The target is an SH3 domain-containing protein from Actinoplanes.

Target sequence: MRARTGAALAAITLATGGLVATTASPAAASCSHAHSFLDGYIGFISGTDAALRVGPHHTGTACRIVDRAYYGDAAQYHCYTSGSTYNGWSTWTWVYVPSLNKSGWVNDALLYGRGAVEEC

Starting minibinder: QKFKLMNFETQEEKKSIYKFFLYTIINQPEYAREILEAIKEEEKSVNPSPEEKKIFNELKEKALKAIQ

A model of the two together, with the target as the first chain:
């Protein structure tokens, strides 16, 4: 297994030069995060159960669950971004799960190899 | 959209790659030709193990049927 060293560091957010709330998207916009096919690694769900969500948050603004995948389900990792912290991991990967024929955000704690290595 | 094959270092990785392409062919048959061509290209660039050959051959057969 090769863990990404910078995943936790990528979650650091600093407010610089102004009020964060004045230009920040509403909480609903945090469930509409951009993604692109920057990786391509074919891994799998390594947790017992993983929600695929429309955005990279399971708490605060809990983003709607599209479907669930389970241990061993193949997943192609596209890119990662910062989101809510689950099991010590604040990075989330956009994945395609072909058995569901669906895509969504999954917390990196639940992915073999801790998700994508390319940031969205 | 091209699909890249990943390394086959562990049995879990081999199963993932097989499941990924199998279910993609089943659920998104419009990608079957792209998958077929990706497997053919990978075969040119590597000398596959006997297990990888079996996986490639089975996936190619399924992709060809889905193209029809």
């Amino acid at each position: 297994m090769r863990a990404r060293t910078g995943a936790a560091l990528a979650a650091i957010t600093l407010a610089t030069g102004g009020l964060v709330a004045t230009t920040a998207s509403p909480a609903a916009a945090s469930c509409s995060h951009a993604h692109s096919f920057l990786d391509g690694y074919i891994g799998f769900i390594s947790g017992t159960d993983a929600a695929l969500r429309v955005g990279p948050h399971h708490t605060g603004t809990a983003c709607r669950i599209v479907d669930r995948a389970y241990y061993g389900d193949a997943a192609q990792y596209h890119c990662y971004t910062s989101g809510s912290t689950y099991n010590g991991w604040s990075t989330w990967t956009w994945v395609y799960v072909p058995s569901l024929n669906k895509s969504g955000w999954v917390n990196d704690a639940l992915l073999y190899g801790r998700g994508a290595v390319e940031e969205c | 959209q091209k699909f890249k094959l990943m390394n086959f270092e562990t049995q879990e990785e081999k199963k993932s790659i097989y499941k990924f392409f199998l279910y993609t062919i089943i659920n998104q048959p419009e990608y079957a030709r792209e998958i077929l061509e990706a497997i053919k290209e990978e075969e040119k660039s590597v000398n596959p193990s006997p297990e990888e050959k079996k996986i490639f051959n089975e996936l190619k057969e399924k992709a060809l049927k889905a193209i029809q």

All structures described here, and all gains and losses in binding, are computed estimates rather than measurements.

Candidate 1 introduces Y23D into the starting design, the initial reference. In the binder's first helix, Tyr23 rests against target Pro98 and Ser99. One would expect this variant to bind much more tightly than the reference, and it becomes the new reference. Asp23 keeps both partners, but the binder shifts: its Lys4 forms backbone hydrogen bonds with target Gly40 and Ile42, and its Phe3 meets Ile42. Binder Glu12 leaves target Phe44, and binder Glu13 loses its hydrogen bonds to target Tyr41 and Tyr112. The short, charged aspartate may permit a placement that pairs the binder's N-terminal loop with a target strand.

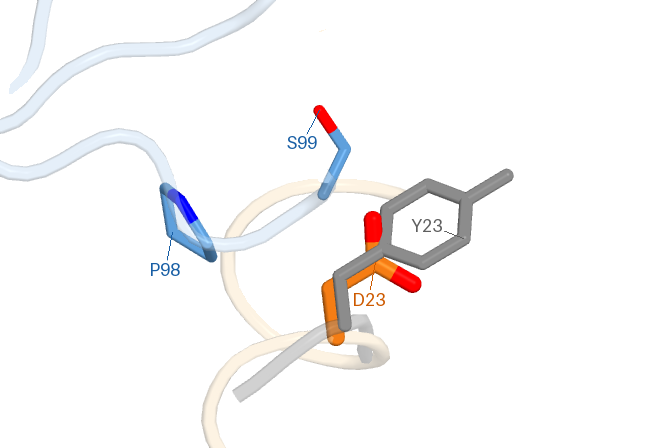
Y23D beside target Pro98 and Ser99, with the old side chain in gray, the new one in orange and target residues in blue. The close-ups each come from a single predicted structure, whose polar contacts are dashed; only those that persist from model to model count as bonds in the text.

Candidate 2 is E9S+D23Y+V46L. Binder Asp23 touches target Pro98 and Ser99, while loop residues Glu9 and Val46 have no lasting contact with the target. The combination appears to impair predicted binding and is dropped. Tyr23 touches the same pair, binder Glu13 regains target Tyr112, and binder Ile17 loses target Ile42. The restored tyrosine is the likely cause, given its earlier test alone.

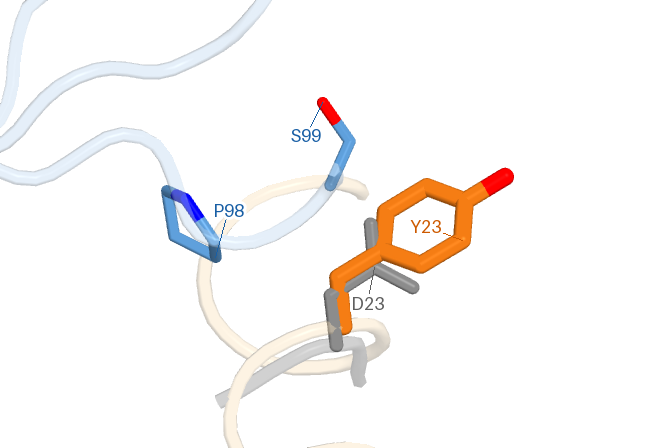
D23Y beside target Pro98 and Ser99.

Candidate 3 is N7V+T24N. Binder Asn7 makes a backbone hydrogen bond to target Tyr112, and binder Thr24 grazes target Tyr96 and Pro98. Predicted outcome: a large loss of affinity. The variant has no reliable placement on the target, so the reference stays. Valine may distort the loop, or asparagine may weaken the helix; the two effects cannot be separated.

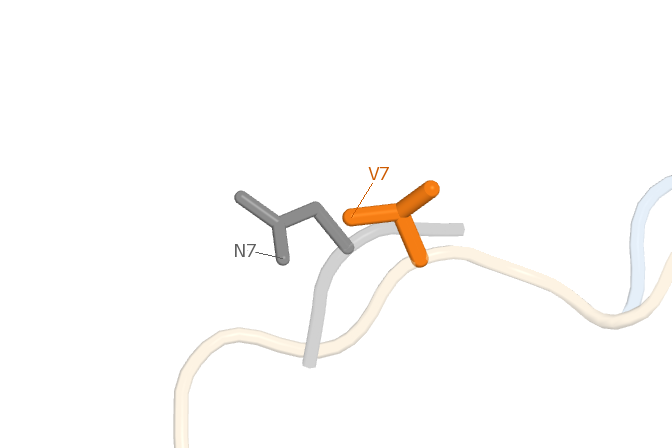
N7V overlaid on the reference pose, with no target residue near enough to draw.

Candidate 4 is E12L+E13Y+F21S. In the binder's first helix, Glu12 has no stable partner, Glu13 lies against target Phe44, and Phe21 against target Ile42. The computed outcome for target engagement is a large loss, and the set is discarded. No dependable complex emerges. Serine removes a large nonpolar surface and tyrosine may crowd Phe44, though neither is tested alone.

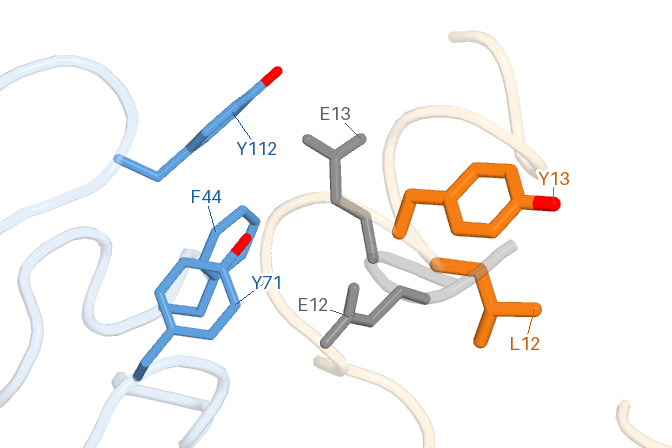
E13Y and E12L overlaid on the reference pose, near target Phe44, Tyr71 and Tyr112.

Candidate 5 is E9K+A38L. Neither Glu9, in the binder's N-terminal loop, nor Ala38, in its second helix, consistently touches the target. All told, the variant is predicted to bind more strongly and becomes the reference. Lys9 remains free, while Leu38 just reaches target Ile42. Binder Phe3 adds target Phe37 and Gln76, and binder Ser16 meets target Phe44, while binder Lys2 and Phe21 release target Gln76 and Ile42, respectively. Leucine may fill space at the interface edge, but the charge reversal could also contribute.

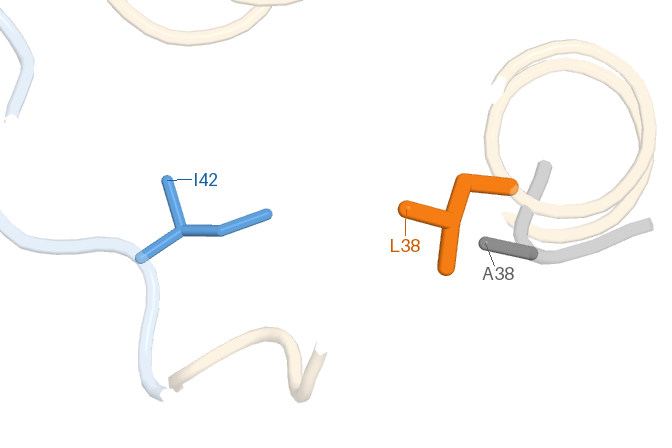
A38L beside target Ile42.

Candidate 6 is K2M+K4F. Binder Lys2 lies against target Phe37 and hydrogen-bonds to its backbone. Binder Lys4 pairs with the backbone of target Gly40 and Ile42 and leans on Tyr41. With the reference as the baseline, the pair sharply lowers predicted affinity and is not kept. The bound position becomes uncertain. Backbone pairing does not require lysine as such, so the hydrophobic replacements may instead change the loop's preferred shape.

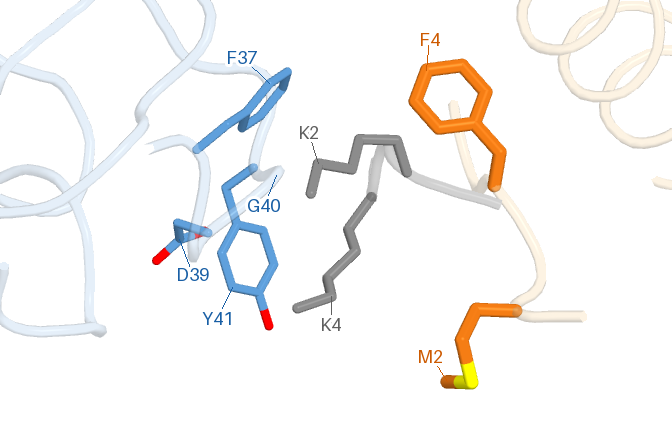
K4F and K2M overlaid on the reference pose, near target Phe37, Asp39, Gly40 and Tyr41.

Candidate 7 is K2R+F20W+D23P. Binder Lys2 contacts target Phe37, and binder Asp23 contacts target Pro98 and Ser99. Binder Phe20 covers target Ile42, Ala74, Gln76 and Pro98. One would expect this variant to bind far more weakly than the reference, which stays. No trustworthy pose is found. Proline lacks the backbone NH that a helix uses for hydrogen bonding, and tryptophan may be too large for the patch; either could account for the loss.

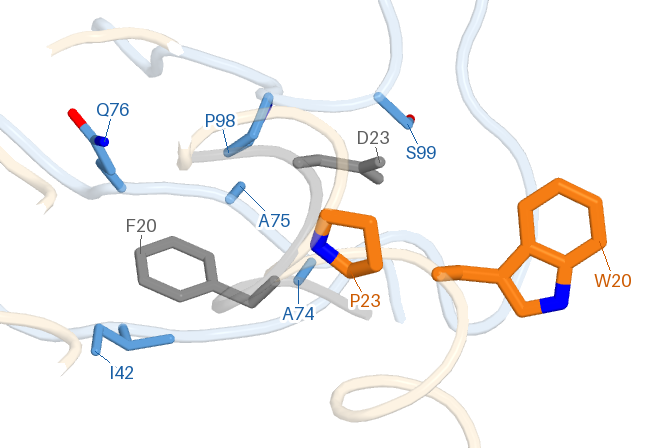
F20W and D23P overlaid on the reference pose, near target Ile42, Ala74, Ala75, Gln76, Pro98 and Ser99.

Candidate 8 is F3R+D23S. Binder Phe3 sits among target Phe37, Ile42 and Gln76, and binder Asp23 meets target Pro98 and Ser99. The pair appears to impair modelled binding severely and is set aside. With no settled complex to inspect, one plausible cause is arginine's charge on a largely nonpolar patch. Losing the previously favorable aspartate may also matter.

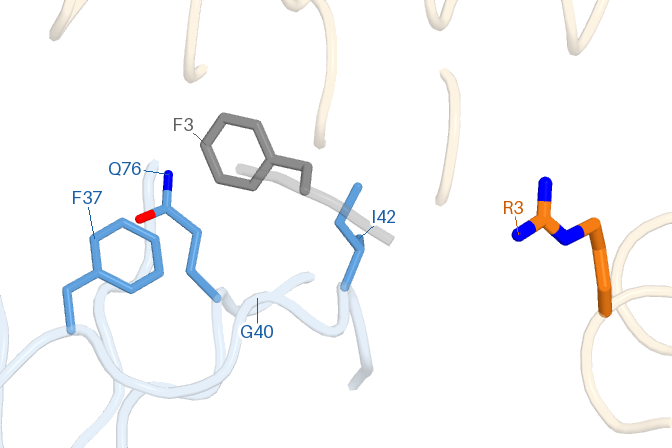
F3R overlaid on the reference pose, near target Phe37, Gly40, Ile42 and Gln76.

Candidate 9 is F3W+E13L+F20M. Both binder phenylalanines touch target Ile42 and Gln76, among other residues, and binder Glu13 touches target Phe44. The prediction is a steep loss of affinity, leaving the reference in place. The variant cannot be positioned reliably. All the replacements are hydrophobic, which suggests that nonpolar character is not enough and that shape matters at one or more of these sites.

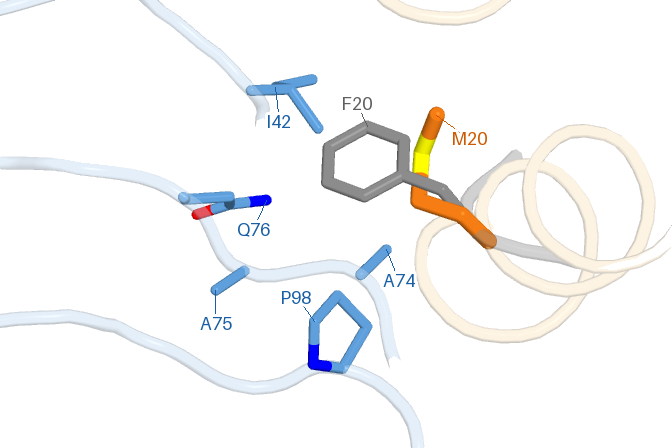
F20M among target Ile42, Ala74, Ala75, Gln76 and Pro98.

Candidate 10 is F8P+E12Q+E13Q. Binder Phe8 and Glu13 both touch target Phe44, while binder Glu12 has no regular partner. For engagement of the target, the predicted outcome is an improvement, and this becomes the reference. Pro8 gives up the Phe44 contact, but Gln13 keeps it and binder Ile17 joins in. Gln12 reaches target Tyr71. Neutral amides may suit these aromatic surfaces better than carboxylates, and proline may stiffen the loop, but the gain belongs to the set.

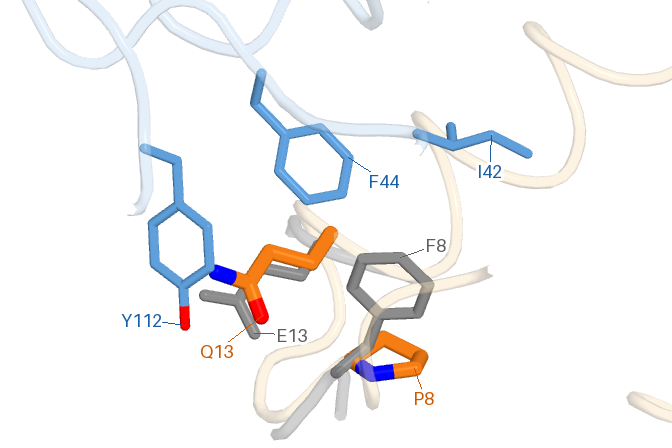
E13Q and F8P near target Ile42, Phe44 and Tyr112.

Candidate 11 is F3Y+Q13S+L38A. On the binder, Phe3 contacts target Phe37, Ile42 and Gln76; Gln13 contacts target Phe44; and Leu38 brushes target Ile42. Taken together, the mutations are expected to weaken binding greatly and are rejected. No clear binding mode remains. Serine and alanine offer less packing surface, and tyrosine's hydroxyl may be costly to bury.

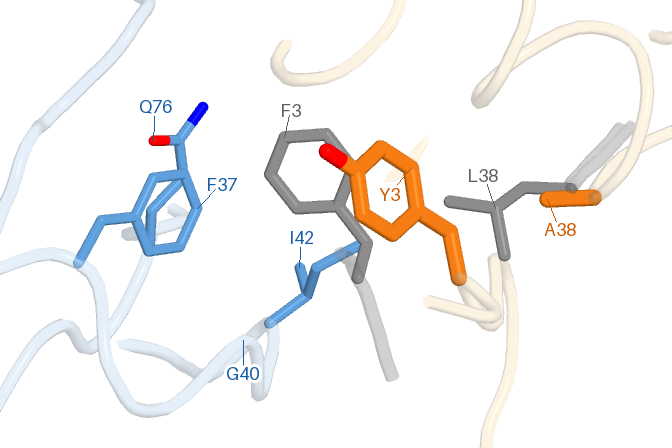
F3Y and L38A overlaid on the reference pose, near target Phe37, Gly40, Ile42 and Gln76.

Candidate 12 is Q28S. Gln28, in the loop after the binder's first helix, hydrogen-bonds to target Gln76 and rests on target Tyr96. Relative to the reference, Q28S greatly lowers computed affinity and is dropped. Ser28 still touches Tyr96 and now hydrogen-bonds to it, but the bond to Gln76 is gone. Glutamine's length probably lets it engage both residues at once.

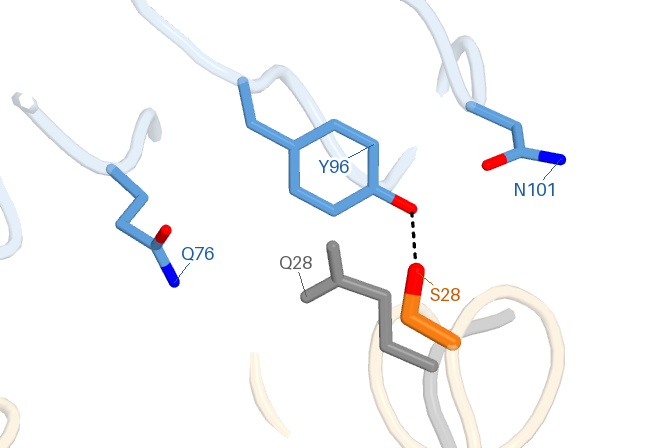
Q28S near target Gln76, Tyr96 and Asn101.

Candidate 13 is K2H+K4Y+I17W. Binder Lys2 touches target Phe37, binder Lys4 runs along target Gly40 to Ile42, and binder Ile17 touches target Phe44. One would expect much weaker binding than with the reference, which is retained. The variant finds no convincing placement. Replacing both lysines again accompanies a large loss, although tryptophan crowding Phe44 is another possible explanation.

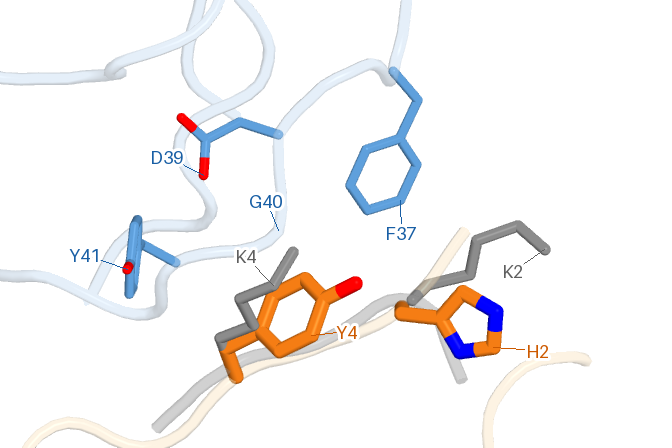
K4Y and K2H overlaid on the reference pose, near target Phe37, Asp39, Gly40 and Tyr41.

Candidate 14 is L38I+E42F+N57D. Binder Leu38 skims target Ile42, while Glu42 and Asn57, in the binder's second and third helices, make no persistent target contact. The set appears to improve predicted binding and becomes the reference. The new side chains touch the target no more than the old ones did. However, binder Met6 gains packing and a backbone-to-backbone hydrogen bond with target Ile42, and binder Asn7 gains a backbone hydrogen bond to target Tyr112. Contacts at the mutated sites do not explain this, so the effect is presumably indirect.

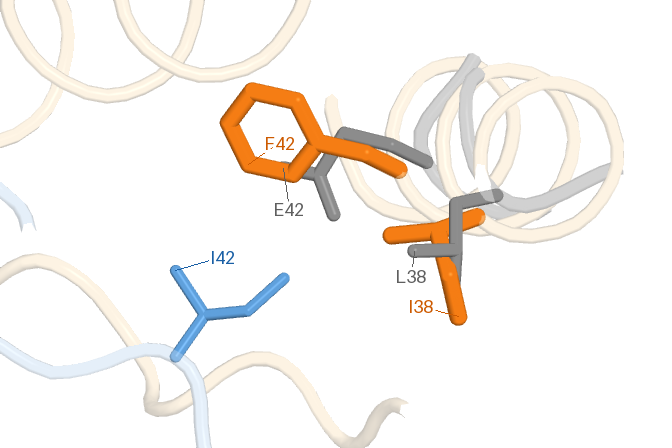
Binder mutations L38I and E42F, shown with target Ile42.

Candidate 15 is F20K+I38Y. Binder Phe20 covers target Ile42, Ala74, Ala75, Gln76 and Pro98, and binder Ile38 lightly touches target Ile42. Predicted outcome: a major loss of affinity. There is no credible bound pose, and the reference stands. Burying lysine's charge on this mostly nonpolar patch is probably costly, though tyrosine's bulk may add to the loss.

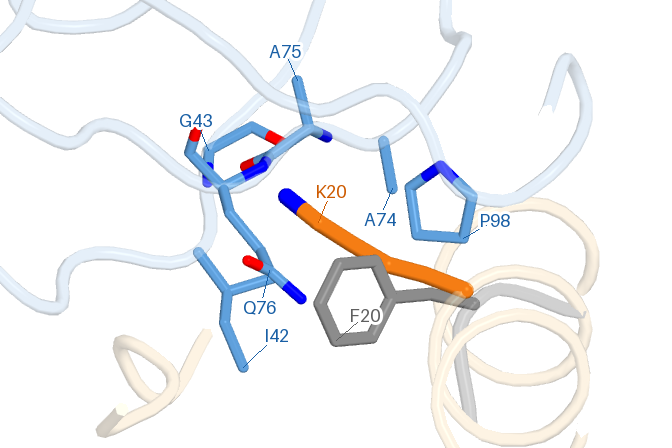
F20K overlaid on the reference pose, near target Ile42, Gly43, Ala74, Ala75, Gln76 and Pro98.

Candidate 16 is N27Q. At the end of the binder's first helix, Asn27 hydrogen-bonds to the backbone of target Pro98 and touches target Asn101. The modelled outcome for target engagement is a loss, so asparagine stays. Gln27 keeps the Asn101 contact but loses the hydrogen bond. The extra methylene likely carries the amide out of register with the Pro98 carbonyl.

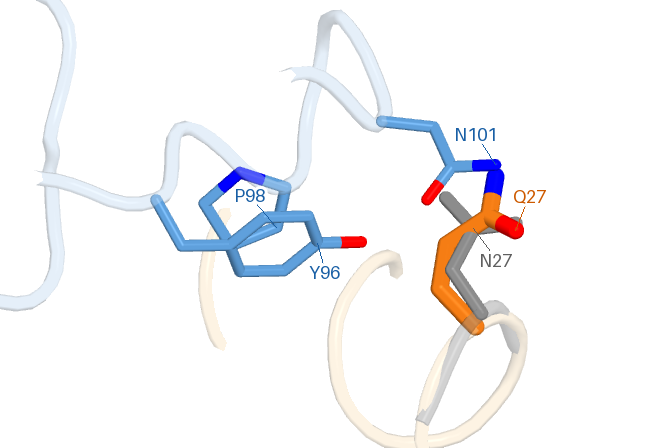
N27Q near target Tyr96, Pro98 and Asn101.

Candidate 17 is F20I. The ring of binder Phe20 spans target Ile42, Ala74, Ala75, Gln76 and Pro98. Overall, the variant is predicted to bind more weakly and is not carried forward. Ile20 loses both alanines and picks up target Tyr96. The binder shifts and makes some new contacts, but its Phe3 leaves target Ile42 and Gln76, and its Lys4 loses the backbone bond to target Gly40. A branched side chain seems unable to seat the helix as the flat ring does.

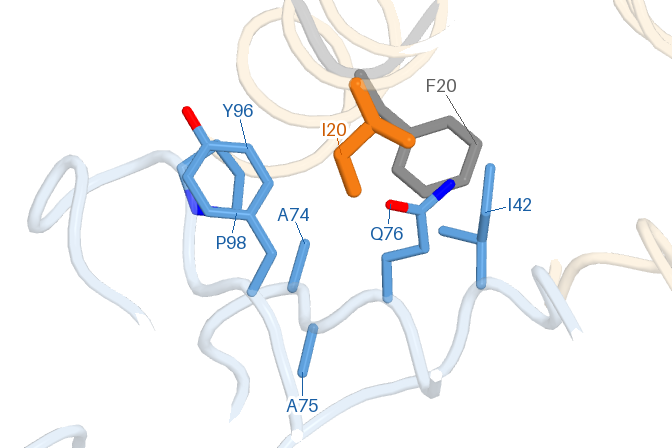
F20I, with the reference overlaid on the new pose, near target Ile42, Ala74, Ala75, Gln76, Tyr96 and Pro98.

Candidate 18 is L5V+N27R+Y31R. Binder Leu5 touches target Ile42, binder Asn27 engages target Pro98 and Asn101, and binder Tyr31 lies against target Phe37. Against the reference baseline, the set lowers predicted affinity by a wide margin and is discarded. Val5 keeps its contact, Arg27 lacks the Pro98 hydrogen bond, and Arg31 trades Phe37 for a hydrogen bond to target Gln76. Binder Phe3 also loses target Ile42, and binder Asn7 and Lys9 lose target Tyr112. The missing Pro98 bond echoes N27Q, but probably explains only part of the loss.

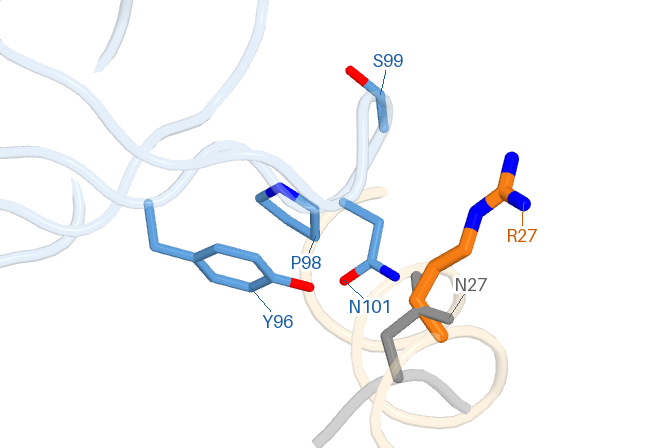
N27R near target Tyr96, Pro98, Ser99 and Asn101.

The best design overall is candidate 14. It differs from the start by F8P+E9K+E12Q+E13Q+Y23D+A38I+E42F+N57D, is predicted to bind far more tightly, and has a confidently modelled interface.

Final sequence: QKFKLMNPKTQQQKKSIYKFFLDTIINQPEYAREILEIIKEFEKSVNPSPEEKKIFDELKEKALKAIQ

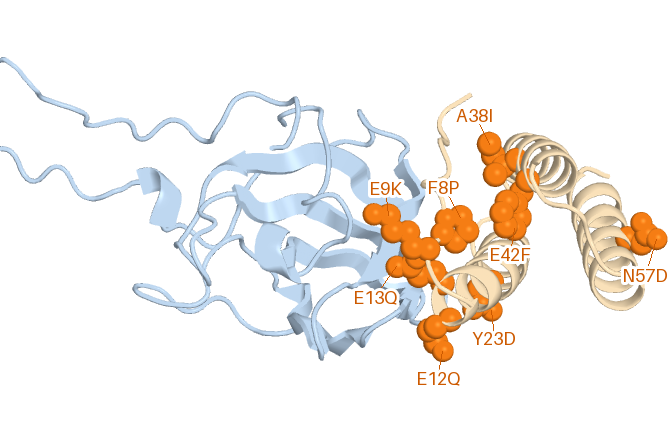
The final complex, with the target in pale blue, the binder in pale orange and side chains that differ from the start as orange spheres.

The predictions favor a binder that surrounds target Ile42 with an extended loop and a helix. In the loop, binder Lys4 and Met6 pair with the target backbone at Gly40 and Ile42, binder Asn7 bonds to target Tyr112, and binder Phe3 supplies a ring against target Phe37, Ile42 and Gln76. On the helix, they favor phenylalanine at position 20 for the patch around target Ala74 and Ala75, and aspartate over tyrosine at 23. Binder Gln13 and Ile17 cover target Phe44, and binder Tyr31 covers target Phe37. Amide length matters too: binder Asn27 suits the backbone of target Pro98, while binder Gln28 reaches target Gln76 and Tyr96.

Single mutations argue against isoleucine at binder position 20, a longer amide at 27 and serine at 28. With less certainty, since they come only in combinations, the predictions also disfavor positive charge or larger rings at positions 3 and 20, proline within the first helix, and replacement of both Lys2 and Lys4.